Design review of a minibinder against a putative Fe-S oxidoreductase

The target is a putative Fe-S oxidoreductase from Pleurocapsales, possibly a single domain of it: MATWRCVKFCGACCHLEPRDRPDLDKYLSPEELELYLSMVGEGGWCNHFDRSTRECTIYERRPRFCRVKPDIFQQMYSVDVAEFNDFAIECCRQQIQGVYGKNGLEMHRYNGEVSK

The starting design is a helical minibinder of 90 residues: MSKVDQIIELVQQFVKSPQEEREAISLEISDLMDELSLDELKELFERIKNGINHPKYAMIFMFNVYLSYRRKAGDANDEDLQFMQKELRQ

The site has two main parts. On the target, F87, E90 and Q94 form a helical face beside the loop residues S78 and V79, while R19 to D25 form a largely charged stretch around P22. The binder's fourth helix spans both, its fifth meets the charged stretch, and its second reaches target D86, E90, K102 and N111. All structures and outcomes here are computed, and none has been checked by experiment. Each variant is compared with the working design, the best one up to that point.

1. I60L swaps a fourth-helix residue that rests against target F87, E90 and Q94. The calculation favors it, and it becomes the working design. L60 touches target E90, C91 and Q94, while binder Y57 stops packing against E90. Leucine branches farther from the backbone than isoleucine, which probably suits both the helix and the reach toward C91.

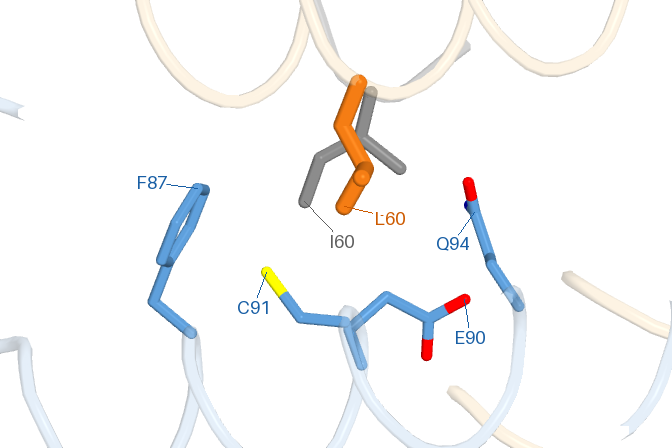
I60L with target F87, E90, C91 and Q94; in close-ups the old side chain is gray, the new one orange and the target's residues blue. Only one of the repeated predictions is pictured each time, with dashes for its possible hydrogen bonds; only those that persist from model to model count as bonds in the text.

2. H54N and L60E change a loop histidine that grazes target E83 and the leucine lying on target E90, C91 and Q94. The pair is strongly disfavored by the calculation and is dropped. No reliable bound arrangement emerges. Burying a carboxylate next to target E90 is a plausible cause, although the two swaps are not separated.

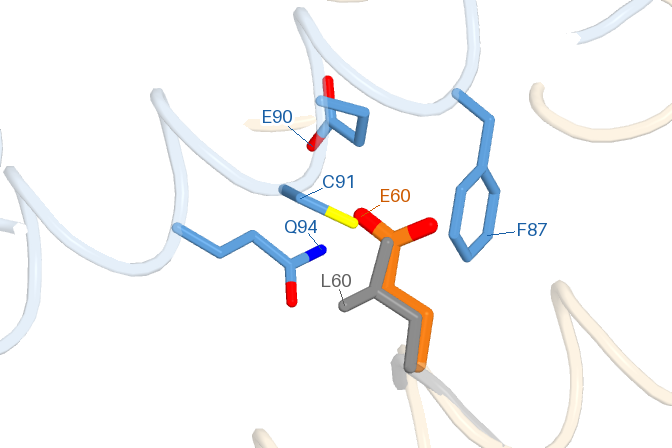
L60E, with the variant overlaid on the earlier design's pose, beside target F87, E90, C91 and Q94.

3. R22Q, in the second helix, and Q90S, at the binder's C-terminus, alter residues that only brush target D86 and K26, respectively. The variant ranks far lower and is discarded. Both new side chains remain marginal, but binder Y57 and R71 lose hydrogen bonds to the backbone of target F87 and G98. Losing a positive charge near D86 may matter, though the direct contacts do not explain so large a drop.

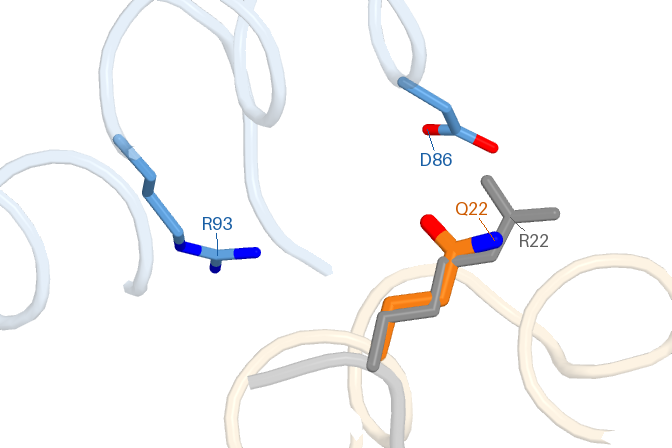
R22Q with target D86 and R93.

4. F14R replaces a first-helix ring that lies against target E90. The predicted effect is negative, so F14 stays. R14 forms salt bridges with target D86 and E90, and binder R22 also pairs with D86, but binder Q19 leaves target A2 and binder E23 leaves target N111. The new charge pairs apparently do not repay the lost aromatic packing and the disturbance to the second helix.

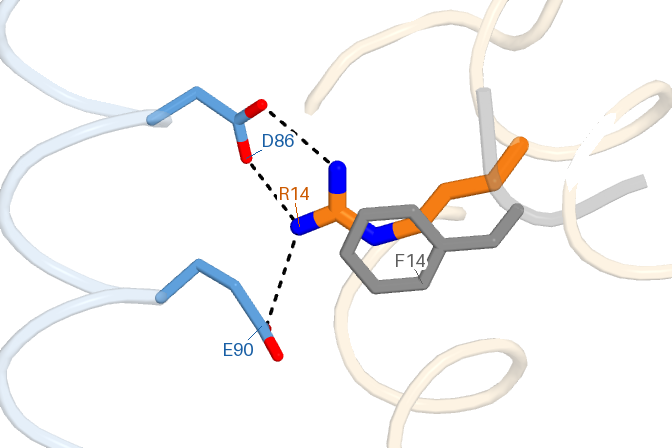
F14R with target D86 and E90.

5. N64G removes a fourth-helix side chain that contacts target Q94. The swap is predicted to be neutral and is not kept. Glycine hardly reaches Q94, which instead makes a hydrogen bond to the backbone of binder L60. The asparagine seems to contribute little that cannot be replaced.

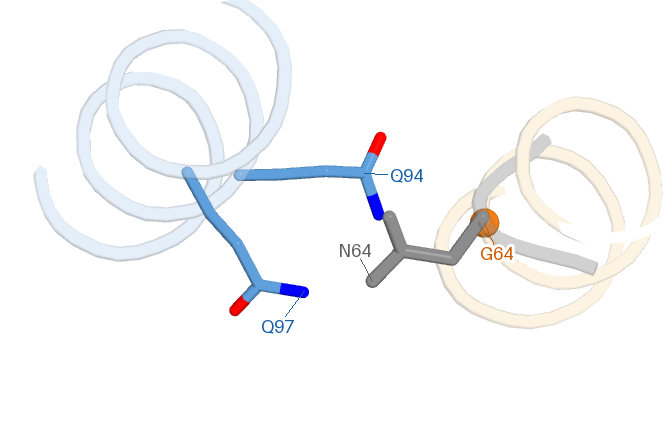
N64G with target Q94 and Q97.

6. F63R and L67Q change two hydrophobic fourth-helix residues, the first lying on target P22 and D23 and the second on target D20. The variant ranks higher, and both swaps enter the working design. R63 forms a salt bridge with D23, and Q67 adds a hydrogen bond to the D20 backbone while keeping the packing. The backbone of binder L88 also gains a bond to target K26, though binder R71 loses its bond to target G98. Polar side chains likely suit this acidic stretch better, but the credit belongs to the pair.

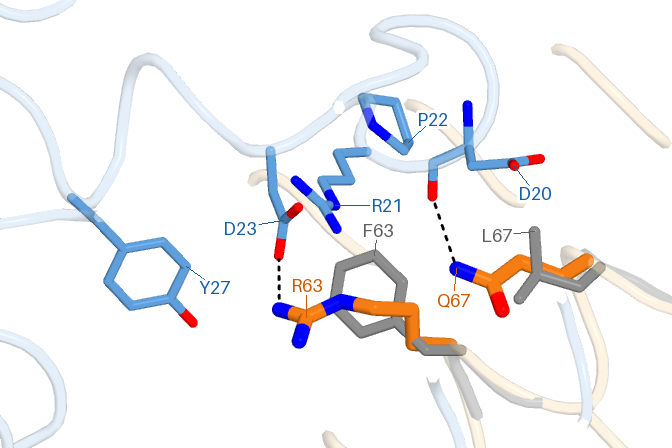
F63R and L67Q with target D20, R21, P22, D23 and Y27.

7. R63K swaps the arginine that pairs with target D23. The ranking is essentially unchanged, and R63 stays. Lysine makes the same salt bridge, suggesting that the positive charge matters more than the group that carries it.

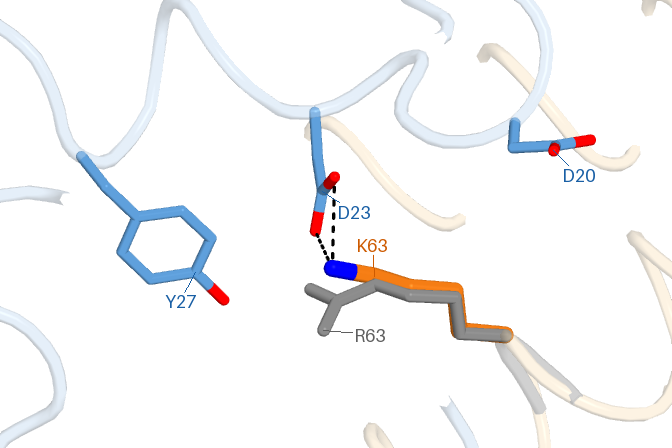
R63K with target D20, D23 and Y27.

8. L88F enlarges a fifth-helix residue that sits on target P22 and bonds through its backbone to target K26. The calculation disfavors it, and leucine is retained. F88 keeps both contacts, but neighboring binder R89 no longer packs on target P22 and D23. The ring may displace the end of the helix, a cost that new hydrogen bonds from binder Q19 to target A2 and D86 apparently do not offset.

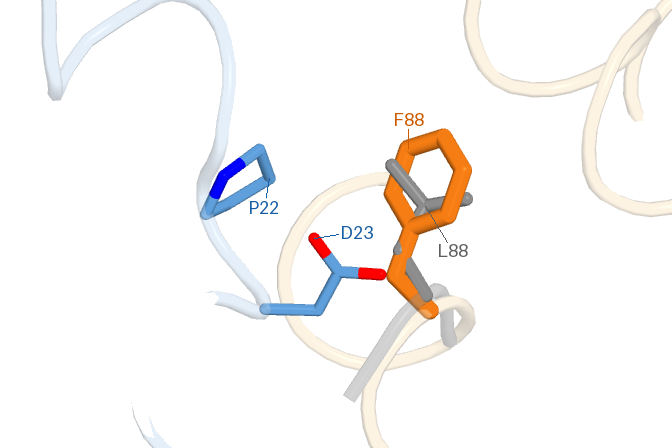
L88F with target P22 and D23.

9. Q85M changes another fifth-helix residue resting on target P22. The predicted effect is negligible, so Q85 remains. Methionine covers the same proline, while a salt bridge between binder D75 and target R19 disappears. Either long side chain seems adequate for this contact.

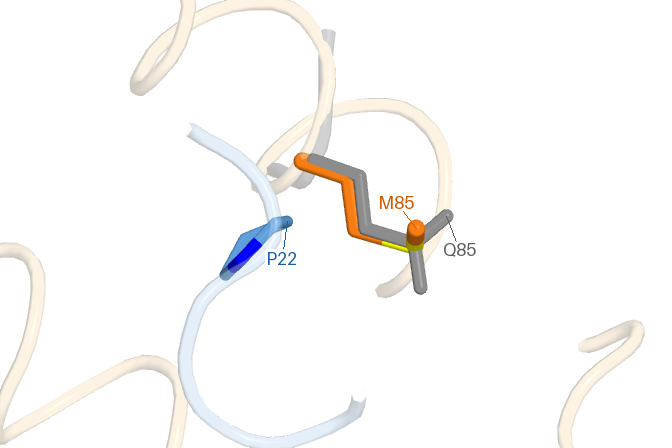
Q85M with target P22.

10. R89K replaces a fifth-helix arginine that lies along target P22 and D23 and pairs with target D25. The variant ranks about level and is set aside. Lysine preserves the packing without the salt bridge, so the D25 pairing is probably dispensable.

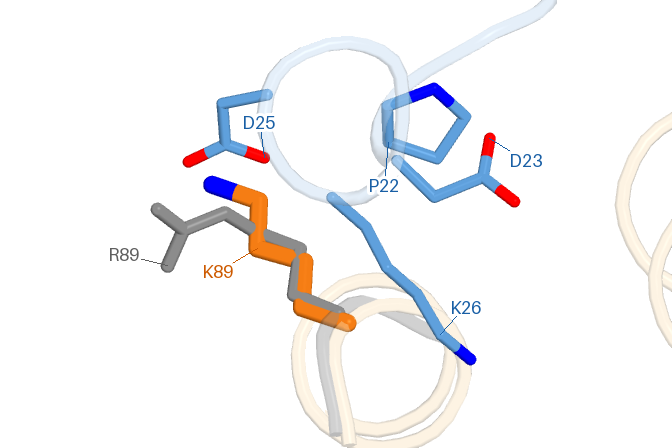
R89K with target P22, D23, D25 and K26.

11. N64F puts an aromatic ring in place of the asparagine touching target Q94. It is predicted to be neutral, and the working design stands. F64 reaches both Q94 and target Q97. Since glycine makes no difference either, this position appears indifferent to side-chain size.

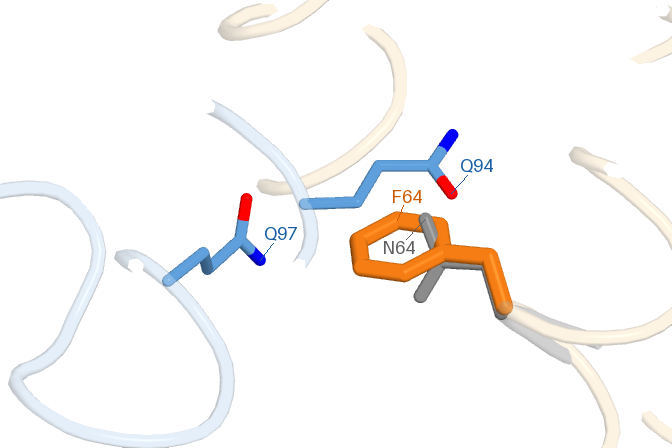
N64F with target Q94 and Q97.

12. L27R changes a second-helix leucine that leans on target K102. The calculation shows no clear preference, and L27 is kept. Arginine makes hydrogen bonds to the K102 backbone and to target N103. On an exposed loop, where water competes for such bonds, they may be worth no more than the packing they replace.

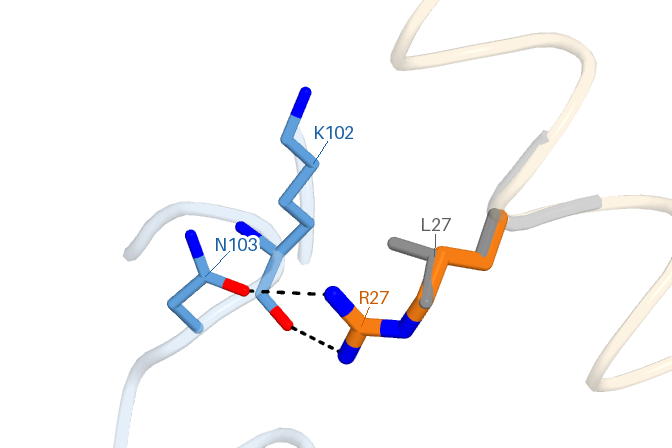
L27R with target K102 and N103.

13. K56P swaps a lysine near the start of the fourth helix that bonds to the backbone of target Y77 and touches target S78, V79 and F87. It is predicted to be beneficial and joins the working design. P56 contacts only V79 and F87. Elsewhere, binder Q19 trades target I89 for M1 and gains hydrogen bonds to target A2 and D86. Proline is well tolerated in the first turn of a helix, and here it probably stiffens that turn while presenting a compact nonpolar ring to two hydrophobic side chains.

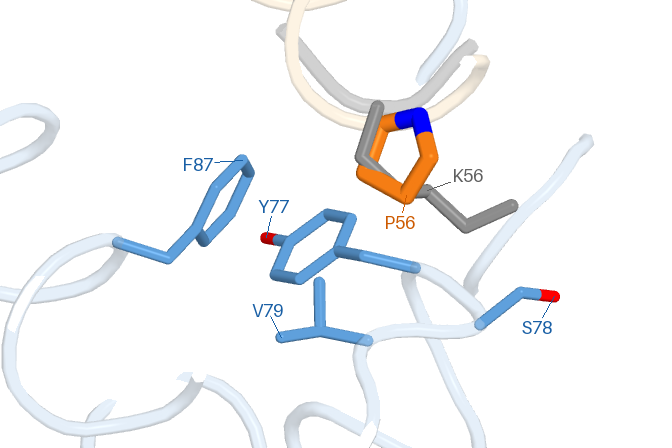
K56P with target Y77, S78, V79 and F87.

14. Q67R and L88K introduce two positive charges. Binder Q67 packs on target D20 and bonds to its backbone, while binder L88 covers target P22 and D23 and has a backbone bond to target K26. The variant ranks lower and is not adopted. R67 turns toward target Q94, Q95 and G98, forming hydrogen bonds with the first two but also approaching the like charge of target R21. K88 pairs with D23 but gives up P22 and K26. Binder R89 loses its packing too, and binder Y66 its bond to target R19, so a looser hold on this stretch is the likely cost.

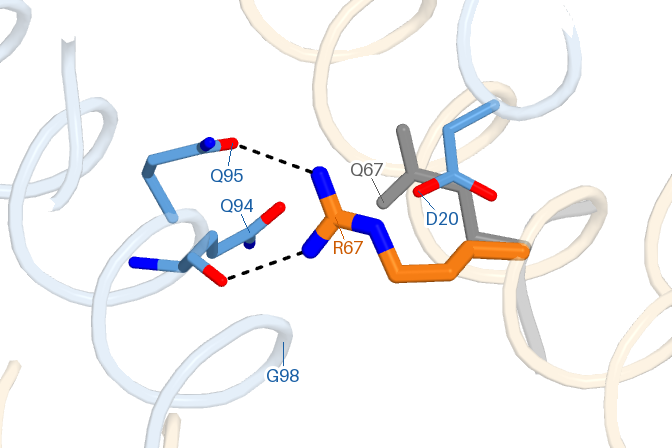
Q67R with target D20, Q94, Q95 and G98.

15. L88K alone replaces the leucine on target P22, D23 and K26. It is predicted to be strongly deleterious, and L88 stays. The lysine finds no lasting contact, binder R89 again loses its packing on P22 and D23, and binder R70 loses its bond to the target R19 backbone. Every replacement tried at 88 disturbs R89, suggesting that leucine seats this end of the helix. The milder drop in variant 14 hints that R67 partly compensates there.

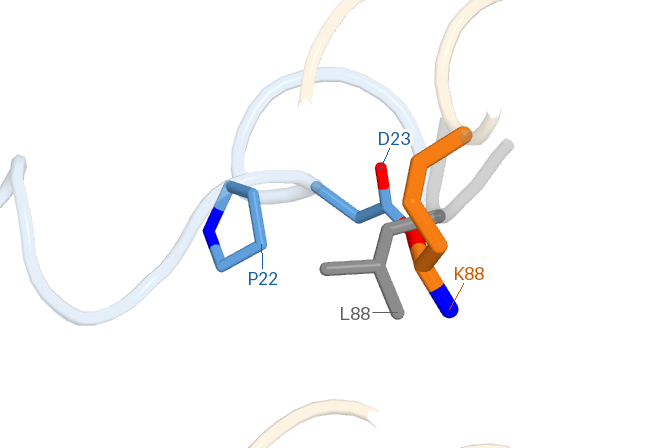
L88K with target P22 and D23.

16. R63K and Q85M together change the binder residues contacting target D23 and P22, respectively. The predicted effect is neutral, and neither is carried forward. Both contacts persist, and binder D75 again loses its salt bridge with target R19. The swaps seem to behave together much as they do separately.

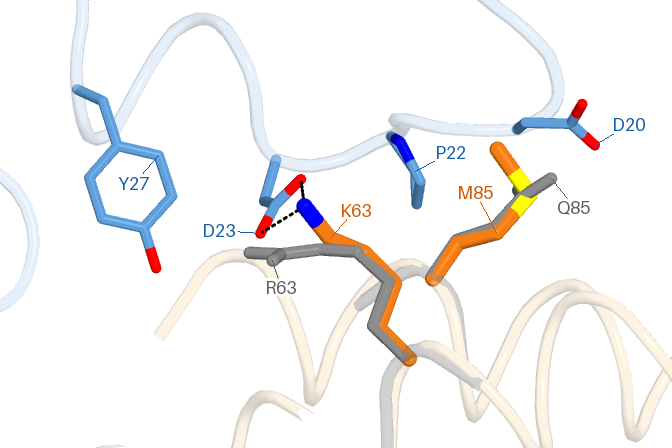
R63K and Q85M with target D20, P22, D23 and Y27.

17. N50K changes a third-helix residue with no stable contact to the target. The ranking barely moves, so N50 remains. Lysine makes no stable contact either. Binder Q19 shifts from target M1 and A2 to I89, and binder D75 releases target R19, which suggests that these peripheral contacts can vary at little cost.

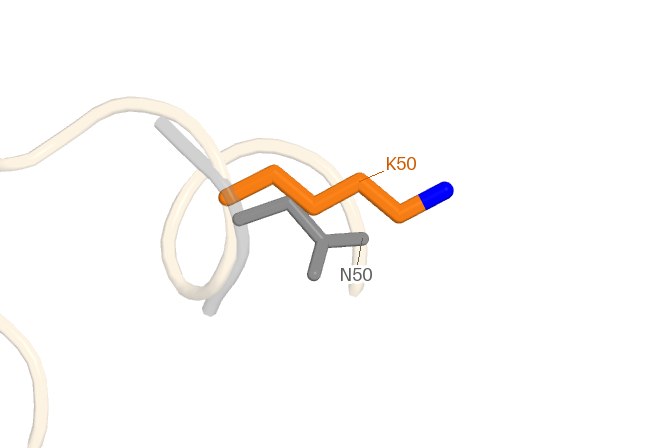
N50K, with no target residue near enough to draw.

18. R63K revisits the partner of target D23, now with P56 in place. The calculation is again indifferent, and arginine is retained. The salt bridge survives, supporting the inference that either basic residue serves.

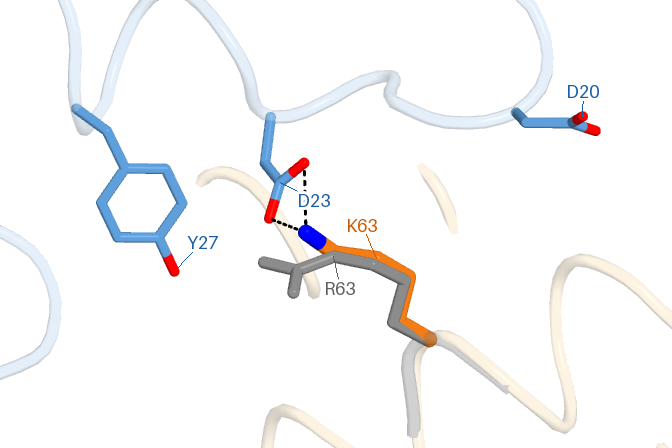
R63K with target D20, D23 and Y27.

19. Q19F and Q67M make two binder glutamines hydrophobic. Q19, in the second helix, touches target M1 and bonds to target D86 and the A2 backbone, while Q67 bonds to the target D20 backbone. The predicted effect is negative, and both glutamines stay. F19 rests on target A2 and I89, and M67 on D20, but all those hydrogen bonds are gone. Nonpolar packing is probably a poor substitute beside these aspartates, though neither swap is tested alone.

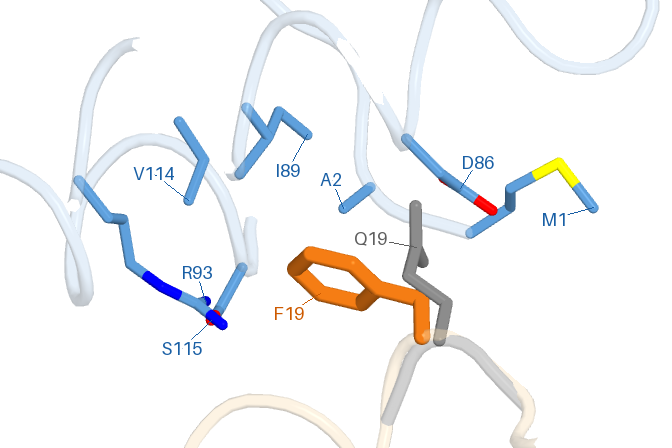
Q19F with target M1, A2, D86, I89, R93, V114 and S115.

The best design overall is variant 13, which carries I60L, F63R, L67Q and K56P. It ranks far above the starting design, and its interface is predicted with confidence: MSKVDQIIELVQQFVKSPQEEREAISLEISDLMDELSLDELKELFERIKNGINHPPYAMLFMRNVYQSYRRKAGDANDEDLQFMQKELRQ

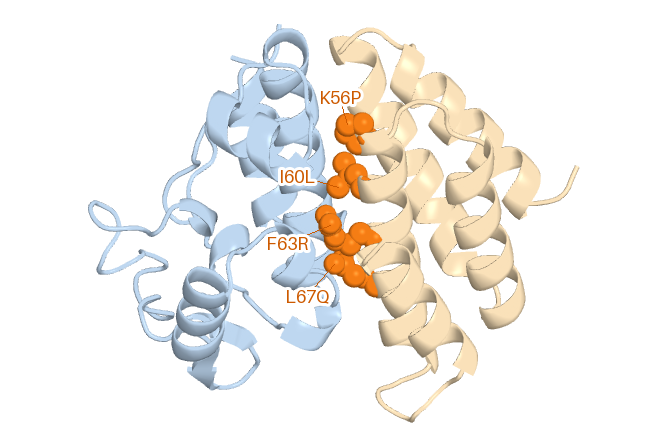
The final complex, with the target in pale blue, the binder in pale orange and side chains that differ from the start as orange spheres.

On the target's helical face and adjoining loop, the predictions favor nonpolar packing: proline at binder 56 against target V79 and F87, leucine at 60 against target F87, E90, C91 and Q94, and phenylalanine at 14 against target E90. Binder Y57 adds a bond to the F87 backbone.

Along target R19 to K26, they favor a basic residue at binder 63 for D23, together with glutamine at 67 for the D20 backbone. Leucine is preferred at 88 over target P22, with arginine or lysine packed beside it at 89. Binder Y66 and R70 hold target R19 and D20, although neither is varied here. Binder positions 27, 50, 64 and 85 tolerate the swaps tried.

The predictions argue against arginine at binder 14 and against lysine or phenylalanine at 88. On the weaker evidence of paired swaps, they also discourage an acid at 60, loss of R22, and hydrophobic replacements for Q19 and Q67. An added salt bridge is not expected to help here if it costs the packing around it.